Client: The target is an addiction module toxin of the RelE/StbE family from the Microgenomates group, possibly one domain of it. The starting binder is a 117-residue nanobody.

Target sequence: MDKKFEVYTLKKIDKHLNRIHPNDKKRILGYFVKLYDSPFPKGFDIIKLEGTINSFRARIGKVRIIYTVNYKQKEIIIIKVKYRKNAYRN

Starting nanobody: QVQLQESGGGLVQAGGSLRLSCAASGSIDDDWRMGWYRQAPGKQRELVAVILGEGTTYADSVKGRFTISRDNAKNTVYLQMDSLRPEDTAVYYCNARRIEPSAPSYWGQGTQVTVSS

The two are predicted to dock like this:
Amino acid sequence: MDKKFEVYTLKKIDKHLNRIHPNDKKRILGYFVKLYDSPFPKGFDIIKLEGTINSFRARIGKVRIIYTVNYKQKEIIIIKVKYRKNAYRN
Amino acid sequence: QVQLQESGGGLVQAGGSLRLSCAASGSIDDDWRMGWYRQAPGKQRELVAVILGEGTTYADSVKGRFTISRDNAKNTVYLQMDSLRPEDTAVYYCNARRIEPSAPSYWGQGTQVTVSS
């Protein structure tokens, strides 16, 4: 039996999602569903954050997501969601 | 504060179809993570399908046969079950939660699905 990851957010992230534009929010929620299947969905810009234990950053359109992966418990926790502050510089 | 009521279960022959409904009291929308779980006798409850926003995922054992969908106007989530097999026999539960872990998780009472060979 393949066990999916469970995906959660911190409390503050739930509030932040309500302030994101609807189209961007749909894209972010779609990414959360992909994380059920894999912490590293194909086709996304994902990097491991140095100096952290299993934390990763993904770029989802104009939005940056940071999350941690607990492989033993099969849990992924979204710890930051924010617009790319300087999208026109990147 | 959300109450969930499943319906649509029953007895069906192998190869048949059923559609389960999960009606929610109170407001659920695309921000809610809705899921279907099932539990056969003597087995652990297992995830069947998840819908969050427009995204869906399925247990490998039901991919291609089951479809989860949502009608926000009716506050209802569905599980269309096609090509049913005896191993799909279980009590099916609807689950609703925010993806924030301290938020409450709500469960329905369950609906029995029995697939005869």
């Amino acid at each position: 039996m393949d066990k999916k990851f469970e995906v959660y957010t911190l409390k503050k992230i739930d509030k932040h999602l309500n302030r994101i534009h609807p189209n961007d929010k749909k894209r972010i929620l779609g990414y959360f569903v992909k994380l059920y299947d894999s912490p590293f969905p194909k086709g996304f810009d994902i990097i491991k954050l140095e100096g952290t234990i299993n934390s990763f950053r993904a770029r989802i359109g104009k939005v940056r997501i940071i999350y941690t992966v607990n492989y033993k418990q099969k849990e992924i926790i979204i710890i930051k969601v924010k617009y790319r502050k300087n999208a026109y510089r990147n | 504060q959300v109450q969930l009521q499943e319906s649509g279960g029953g007895l069906v022959q192998a190869g048949g179809s059923l559609r389960l409904s999960c009606a929610a009291s109170g407001s659920i929308d695309d921000d809610w993570r809705m899921g279907w779980y099932r539990q056969a006798p003597g087995k652990q409850r297992e995830l069947v399908a998840v819908i969050l926003g427009e995204g869906t995922t399925y247990a490998d054992s039901v991919k291609g046969r089951f479809t989860i969908s949502r009608d926000n106007a009716k506050n209802t989530v569905y599980l269309q079950m096609d090509s049913l097999r005896p191993e799909d026999t279980a009590v099916y539960y609807c689950n609703a939660r925010r993806i924030e872990p301290s938020a409450p998780s709500y469960w329905g009472q369950g609906t029995q699905v029995t697939v005869s060979s």

What is this target, and where does the nanobody sit on it?

Consultant: RelE-family toxins typically cut messenger RNA on the ribosome. The site joins a helical face (Lys25, Lys26, Leu29, Phe32, Val33, Tyr36) to a strand running from Glu6 to Thr9, with Lys11 and Asp14 at one edge. It therefore mixes greasy side chains with charges of both signs. Structures and binding verdicts alike are computed; nothing here is measured. Numbers run sequentially along each chain, not by an antibody scheme.

Client: Take L52Y/R97K/I99P/P101D, one replacement in CDR2 and three in CDR3. Is predicted binding up, down or flat against the current lead?

Consultant: Down, by a large predicted margin. In the starting design, Leu52 lies against target Leu29, Phe32 and Val33. Arg97 forms a salt bridge with Glu6, hydrogen-bonds to Tyr36 and the backbone of Val7, and touches Tyr8. Ile99 shares a backbone-to-backbone hydrogen bond with Thr9 and covers Phe32, while Pro101 rests on Tyr8. The variant's pose is too uncertain to show what replaces all this. Asp101 may hurt by setting a charge against Tyr8's ring, but four changes together hide the cause. The lead stays.

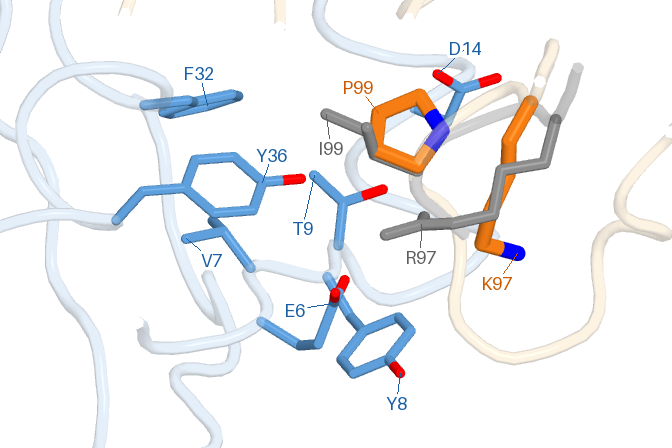
I99P and R97K are shown near target Glu6, Tyr8, Thr9 and Phe32, with the old side chains gray, the new ones orange and the target blue. Dashes in these pictures mark polar contacts in a single prediction; the discussion ignores those that don't recur across predictions.

Client: Verdict on G53V/E100F, in CDR2 and CDR3?

Consultant: Detrimental, and strongly so in the prediction. Gly53 only grazes target Leu29, and Glu100 lies along Lys11 and Asp14. Neither new side chain can be placed reliably. Added bulk at 53 may crowd the loop against the helix, though the pair is not separated. The lead is unchanged.

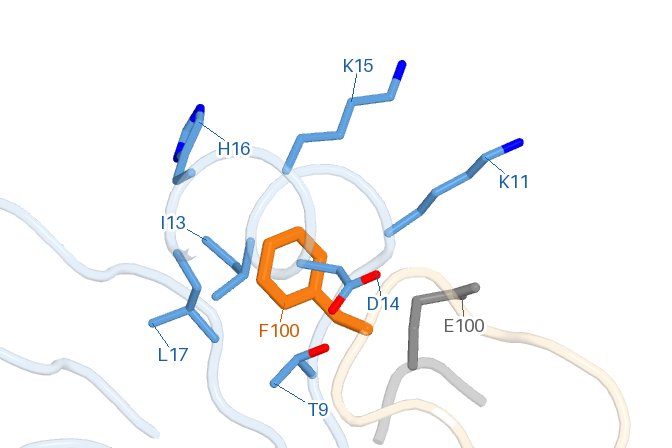
E100F is laid onto the earlier design's pose, near target Lys11 and Asp14.

Client: True or false: the R33S/L52G/E54L/P101G variant, with changes in all three CDRs, would outperform the current lead in binding the target?

Consultant: False; it is predicted to underperform badly. Arg33 starts with a salt bridge to target Glu6 and a hydrogen bond to Tyr36, and Glu54 with a salt bridge to Lys26. Leu52 and Pro101 supply the greasy contacts already described. The new contacts cannot be read with confidence. Glycine at 52 probably leaves the patch of Leu29, Phe32 and Val33 uncovered, but the other three changes may share the blame. The lead stays.

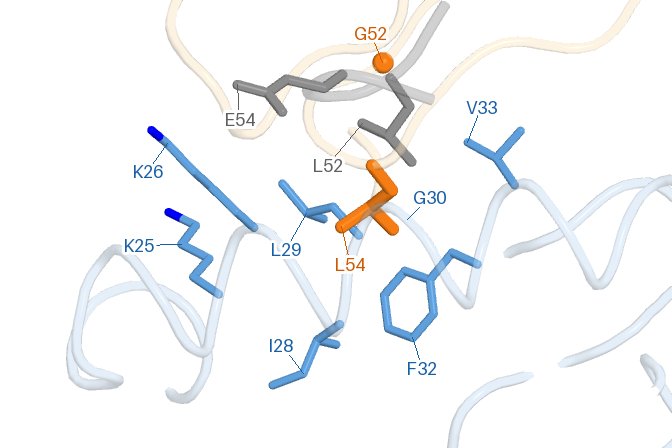
E54L and L52G are laid onto the earlier design's pose, near target Lys26, Leu29, Phe32 and Val33.

Client: And I99S/S102M, both in CDR3: up, down or flat?

Consultant: Down, in the prediction, though less drastically. Ile99 holds Thr9 and Phe32 of the target, while Ser102 just brushes Lys11. The variant's own contacts remain unclear. Serine is small and polar, so it is likely a poor partner for Phe32. The lead stands.

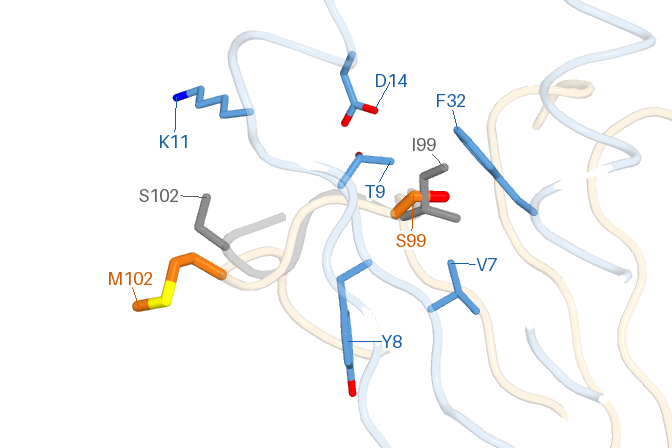
I99S and S102M are shown near target Thr9, Lys11 and Phe32.

Client: Verdict on D30H/G53L, in CDR1 and CDR2?

Consultant: Detrimental, with a large predicted loss. Asp30 and Gly53 each make only slight contact with target Leu29, and the replacements have no dependable placement. Contacts this slight do not explain so large a drop; crowding by Leu53 is one guess. The lead is kept.

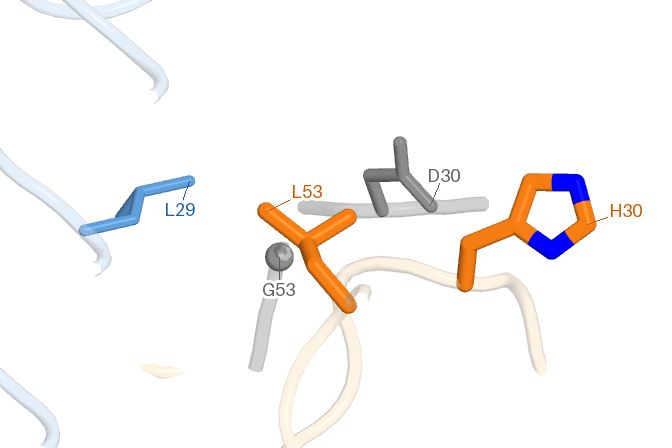
G53L and D30H are shown near target Leu29.

Client: True or false: D31W/T56Q/R97W/R98Q, spread over the three CDRs, would outperform the current lead?

Consultant: False; the prediction puts it far behind. Asp31 forms a salt bridge with target Lys25, Arg98 forms one with Asp14, and Arg97 holds Glu6, Val7, Tyr8 and Tyr36. Thr56 merely skims Val33. What the new residues do is unresolved. Tryptophan at 97 has no charge to answer Glu6, which may matter, but nothing here isolates it. The lead remains.

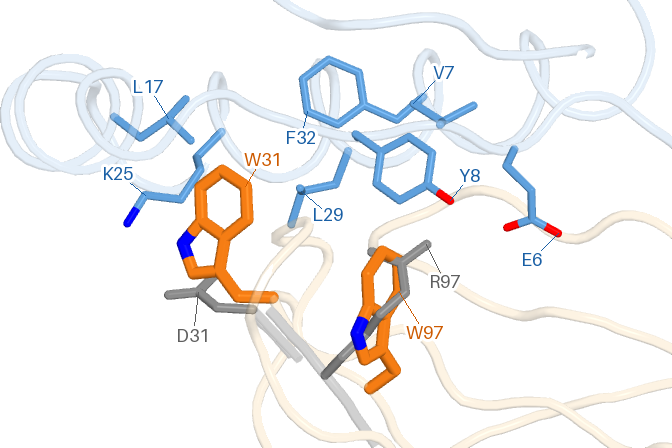
D31W and R97W are shown near target Glu6, Tyr8 and Lys25.

Client: Next, Y58T/E100L/P101L/S102Y, one replacement in CDR2 and three in CDR3. Up, down or flat?

Consultant: Up, by a large predicted margin. Thr58 keeps the backbone hydrogen bond that Tyr58 made to target Lys4, and Leu100 stays against Lys11 and Asp14. Leu101 still covers Tyr8 and adds a backbone-to-backbone hydrogen bond with Thr9. Tyr102 finds no lasting contact. The added bond at 101 is a plausible contributor, though the four are not separated. All four carry forward into a new lead.

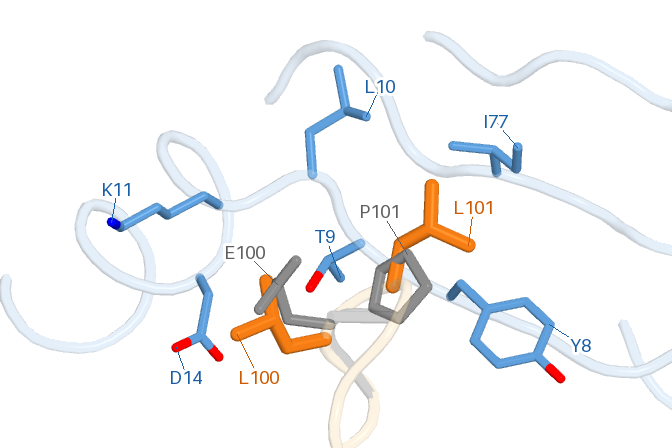
E100L and P101L are shown near target Tyr8, Thr9, Lys11 and Asp14.

Client: Verdict on T58F/I99L, in CDR2 and CDR3?

Consultant: Beneficial, in the prediction. Phe58 keeps the backbone hydrogen bond to target Lys4. Leu99 keeps its backbone pairing with Thr9 and its cover over Phe32. Since the contacts are the same before and after, they do not explain the gain. Both replacements join the current lead.

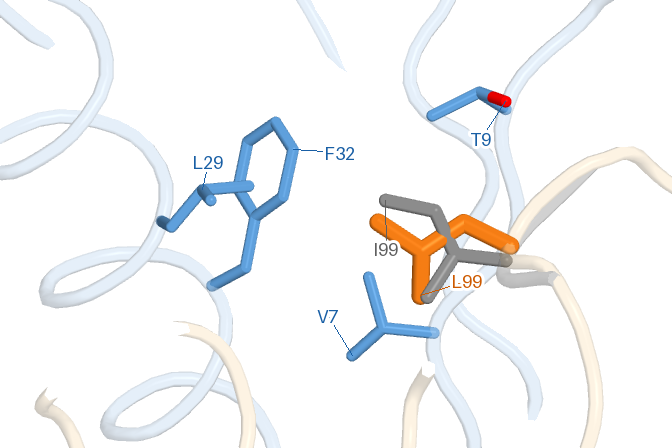
I99L is shown near target Thr9, Leu29 and Phe32.

Client: True or false: G55S/L100S, again in CDR2 and CDR3, would outperform the current lead?

Consultant: True; it is predicted to outperform it. Ser55 settles against target Val33, which Gly55 only grazed. Ser100 stays beside Lys11 and Asp14, and the framework's Leu47 gains contact with Tyr36. A small polar residue may suit the charged Lys11 and Asp14 better than leucine does, but the two changes come as a pair. Both carry forward.

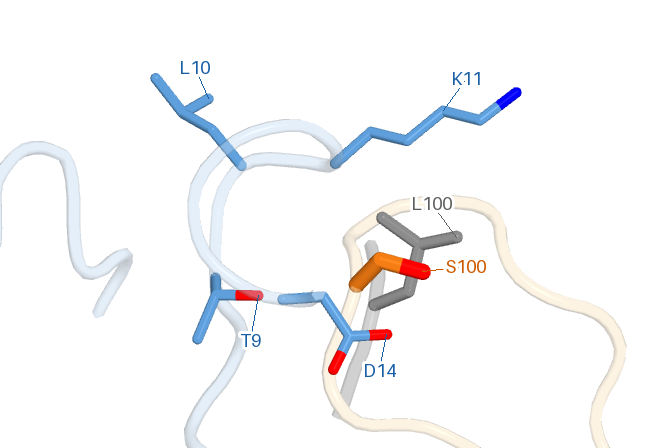
L100S is shown near target Lys11 and Asp14.

Client: With those in place, what of R33V/T57N/L99M/L101I, across the three CDRs: up, down or flat?

Consultant: Flat, as predicted. The binder's Val33 loses the salt bridge to target Glu6 and just skims Tyr36, and Arg97 loses one of its contacts with Glu6. Asn57 gives up contact with the side chains of target Val33 and Tyr36. It hydrogen-bonds instead to Lys4, Asp37 and the backbone of Val33. Met99 keeps Thr9 and Phe32 and reaches Leu29, while Ile101 keeps Tyr8, Thr9 and Ile77. Asn57's added hydrogen bonds may offset the lost charge pair. With no gain, the lead stays.

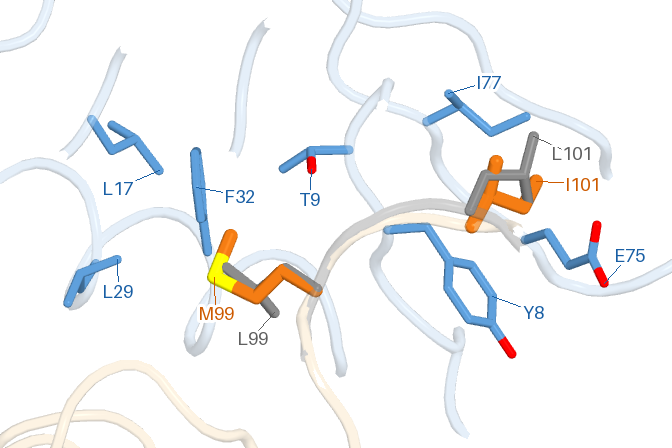
L99M and L101I are shown near target Tyr8, Thr9, Leu29, Phe32 and Ile77.

Client: Verdict on D30N/W32Y/T57L/F58Y, two in CDR1 and two in CDR2?

Consultant: Detrimental, in the prediction. Tyr58 loses the backbone hydrogen bond to target Lys4, which is the likeliest reason, though not an isolated one. Leu57 keeps Val33 and Tyr36 but swaps its hydrogen bond to Asp37 for simple contact. Asn30 drops a slight touch on Leu29, and residue 32 has no steady contact either way. Arg97 again loses some contact with Glu6, and the framework's Lys63 no longer sits near the like-charged Lys4. The lead holds.

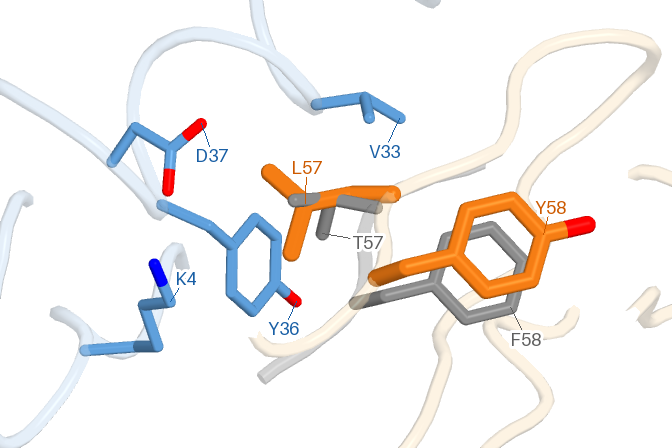
T57L and F58Y are shown near target Lys4, Val33, Tyr36 and Asp37.

Client: True or false: R33P/L52S/L99R/S100T, over all three CDRs, would outperform the current lead?

Consultant: False; it is predicted to fall far short. Ser52 keeps only a faint touch on target Val33, and Pro33 loses the Glu6 salt bridge. Arg99 keeps Thr9 and Phe32 and gains a salt bridge to Asp14, but Arg98 loses its own. Thr100 stays on Lys11 and hydrogen-bonds to Asp14. Asp31 gains Leu29, while Leu47 loses Tyr36 and Arg97 loses part of its hold on Glu6. Small, polar Ser52 probably covers the greasy patch poorly, among other possible causes. The lead stays.

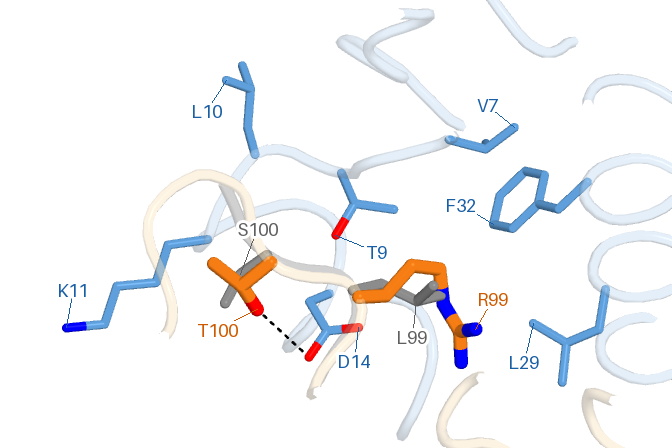
L99R and S100T are shown near target Thr9, Lys11, Asp14 and Phe32.

Client: L52A/R98F, in CDR2 and CDR3: up, down or flat?

Consultant: Down, with a large predicted loss. Ala52 skims target Leu29 and Val33 and no longer reaches Phe32. Phe98 gives up the salt bridge to Asp14 for no steady contact, and Leu99 loses its side-chain contact with Thr9. Alanine is probably too small to fill leucine's place, although Phe98 may contribute. The lead is unchanged.

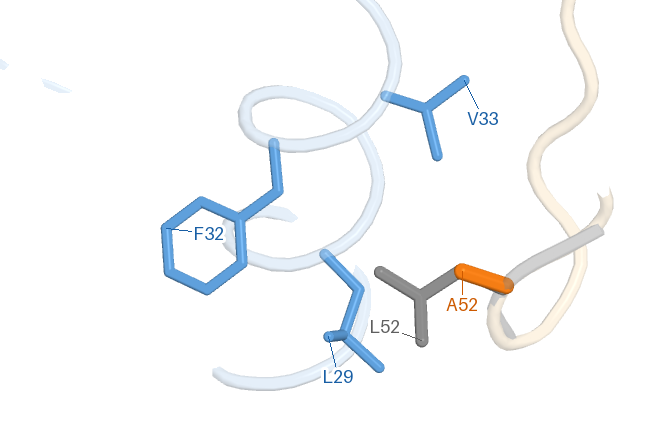
L52A is shown near target Leu29, Phe32 and Val33.

Client: Verdict on L52I/T56N, both in CDR2?

Consultant: Neutral, by prediction. Ile52 keeps target Leu29 and Val33 but loses Phe32. Asn56 grazes Val33 just as Thr56 did, and Asp31 gains further contact with Lys25. Isoleucine is about as large and greasy as leucine, which likely explains the tolerance. The lead stays.

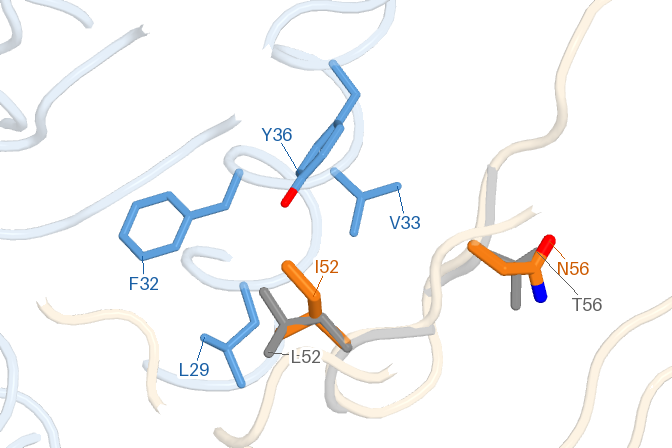
L52I and T56N are shown near target Leu29, Phe32 and Val33.

Client: True or false: S55E/S100G, in CDR2 and CDR3, would outperform the current lead?

Consultant: False; it is predicted to underperform. Glu55 keeps target Val33 and adds Gly30, but Glu54 loses some of its contact with Lys26. Gly100 makes a backbone hydrogen bond to Asp14 and no longer covers Lys11. Having no side chain there is a likely cost, though Glu55 could also be at fault. The lead remains.

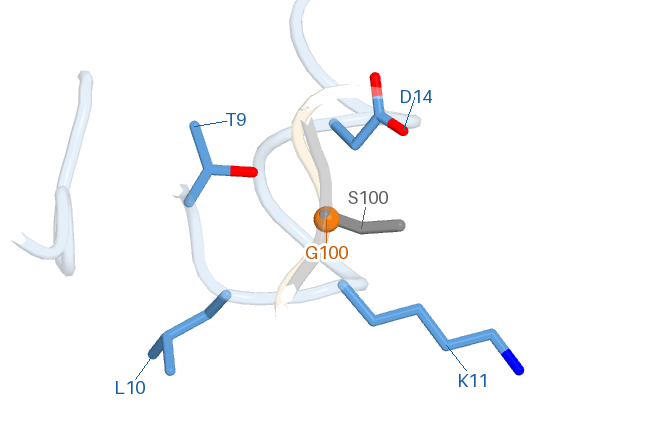
S100G is shown near target Lys11 and Asp14.

Client: D31S/T57V/A59R/R98E, with three CDRs involved: up, down or flat?

Consultant: Flat, in the prediction. Ser31 replaces the salt bridge to target Lys25 with a hydrogen bond. Val57 keeps Val33 and Tyr36 but drops the hydrogen bond to Asp37. Arg59 reaches Met1, where Ala59 only brushed Lys4. Glu98 puts a negative charge near the negative Asp14. Arg59's new contact may offset that repulsion. The lead stands.

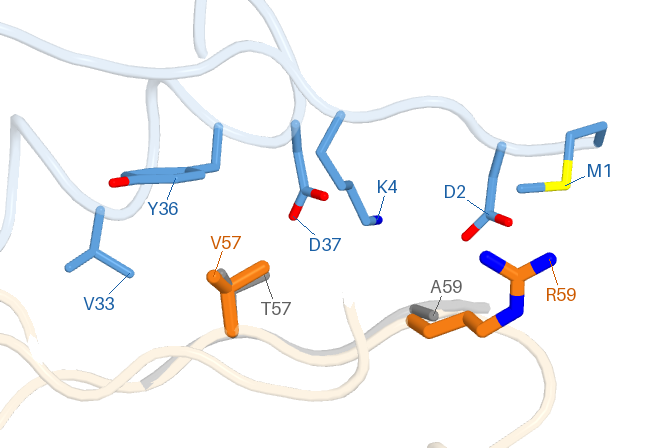
T57V and A59R are shown near target Met1, Lys4, Val33, Tyr36 and Asp37.

Client: Verdict on D31G/G53E, in CDR1 and CDR2?

Consultant: Detrimental, as predicted. Gly31 makes no steady contact, so the salt bridge to target Lys25 is gone. Glu53 does lie against Leu29, but Glu54 loses some contact with Lys26 and Arg97 some with Glu6. Leaving Lys25 unanswered may be part of the cost. The lead is kept.

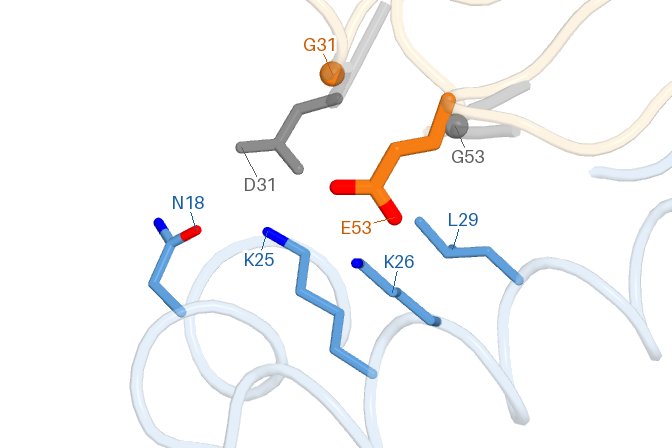
G53E and D31G are shown near target Lys25, Lys26 and Leu29.

Client: True or false: E54G/L101I, in CDR2 and CDR3, would outperform the current lead?

Consultant: False; the two are predicted to tie. Gly54 loses the salt bridge to target Lys26, and Arg97 loses one contact with Glu6. Ile101 keeps Tyr8, Ile77 and the backbone bond with Thr9. The Lys26 salt bridge therefore probably adds little here. The lead stays.

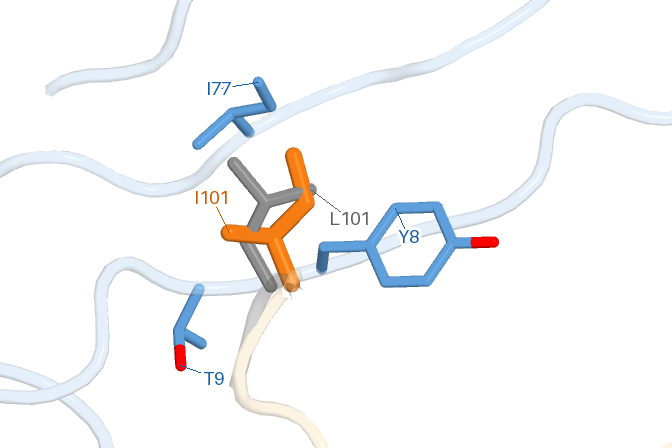
L101I is shown near target Tyr8, Thr9 and Ile77.

Client: And D31S/E54Q/L99S/S100I, across the three CDRs: up, down or flat?

Consultant: Down, by a large predicted margin. The lead's contacts at stake are Asp31 with target Lys25, Glu54 with Lys26, Leu99 with Thr9 and Phe32, and Ser100 with Lys11 and Asp14. No trustworthy pose shows what becomes of them. Ser99 is again small and polar where Phe32 seems to want a greasy partner, though three other changes accompany it. The lead is unchanged.

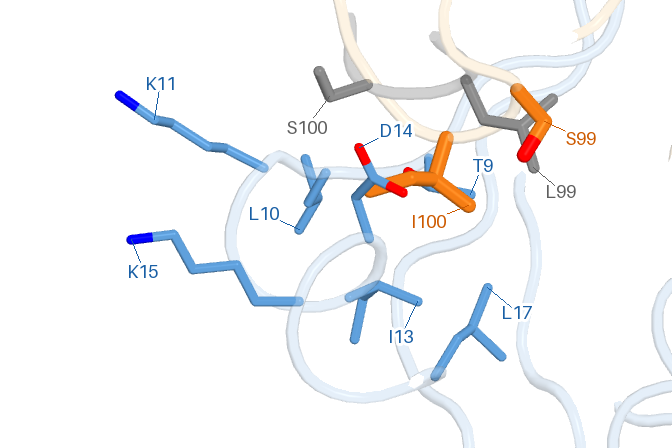
S100I and L99S are laid onto the earlier design's pose, near target Thr9, Lys11 and Asp14.

Client: Which design finishes best, and how does it differ from the start?

Consultant: The best is the lead set by G55S/L100S. Relative to the start it carries G55S/Y58F/I99L/E100S/P101L/S102Y, and it is predicted to bind far better.

Final nanobody: QVQLQESGGGLVQAGGSLRLSCAASGSIDDDWRMGWYRQAPGKQRELVAVILGESTTFADSVKGRFTISRDNAKNTVYLQMDSLRPEDTAVYYCNARRLSLYAPSYWGQGTQVTVSS

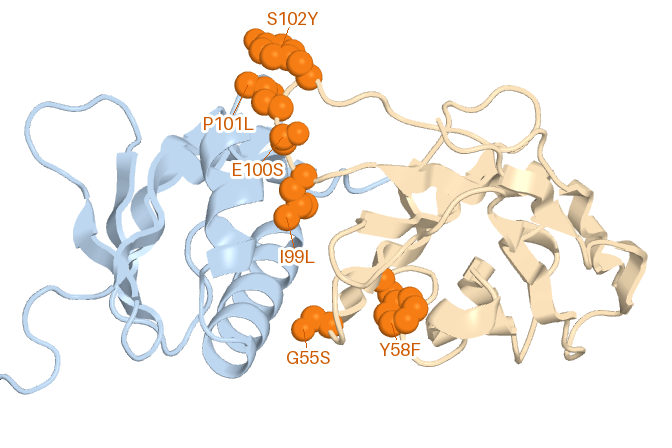
The whole final complex is shown with the target pale blue, the binder pale orange and the side chains that differ from the start as orange spheres.

Client: So what does this target want from a binder?

Consultant: The predictions favor a greasy core first. Position 52 wants leucine or isoleucine against target Leu29 and Val33; glycine, alanine, serine and tyrosine all come with large losses, always alongside other changes. Position 99 favors leucine, with methionine tolerated, over Phe32 and Thr9; avoid serine, and be wary of proline and arginine. Position 101 suits leucine or isoleucine, which cover Tyr8 and Ile77 and pair with Thr9's backbone; aspartate and glycine appear only in losing variants.

Around that core, keep Arg97 for Glu6, since both variants that replace it fall far behind, though never alone. At 100, serine beside Lys11 and Asp14 is the best choice seen, and glycine, threonine, isoleucine and phenylalanine all sit in weaker variants. At 58, phenylalanine serves well, and the backbone bond to Lys4 looks worth preserving. Position 57 is forgiving: asparagine and valine tie with threonine, while leucine arrives in a weaker group. Leave Gly53 alone, because valine, leucine and glutamate there all accompany losses.

The outer charges look more negotiable. Variants lacking the salt bridges from Arg33, Asp31, Glu54 or Arg98 can still tie, so those bridges seem helpful at most, depending on what else changes. Most of these edits were tested in groups, so each lesson is a lean, not a proof, until binding is measured.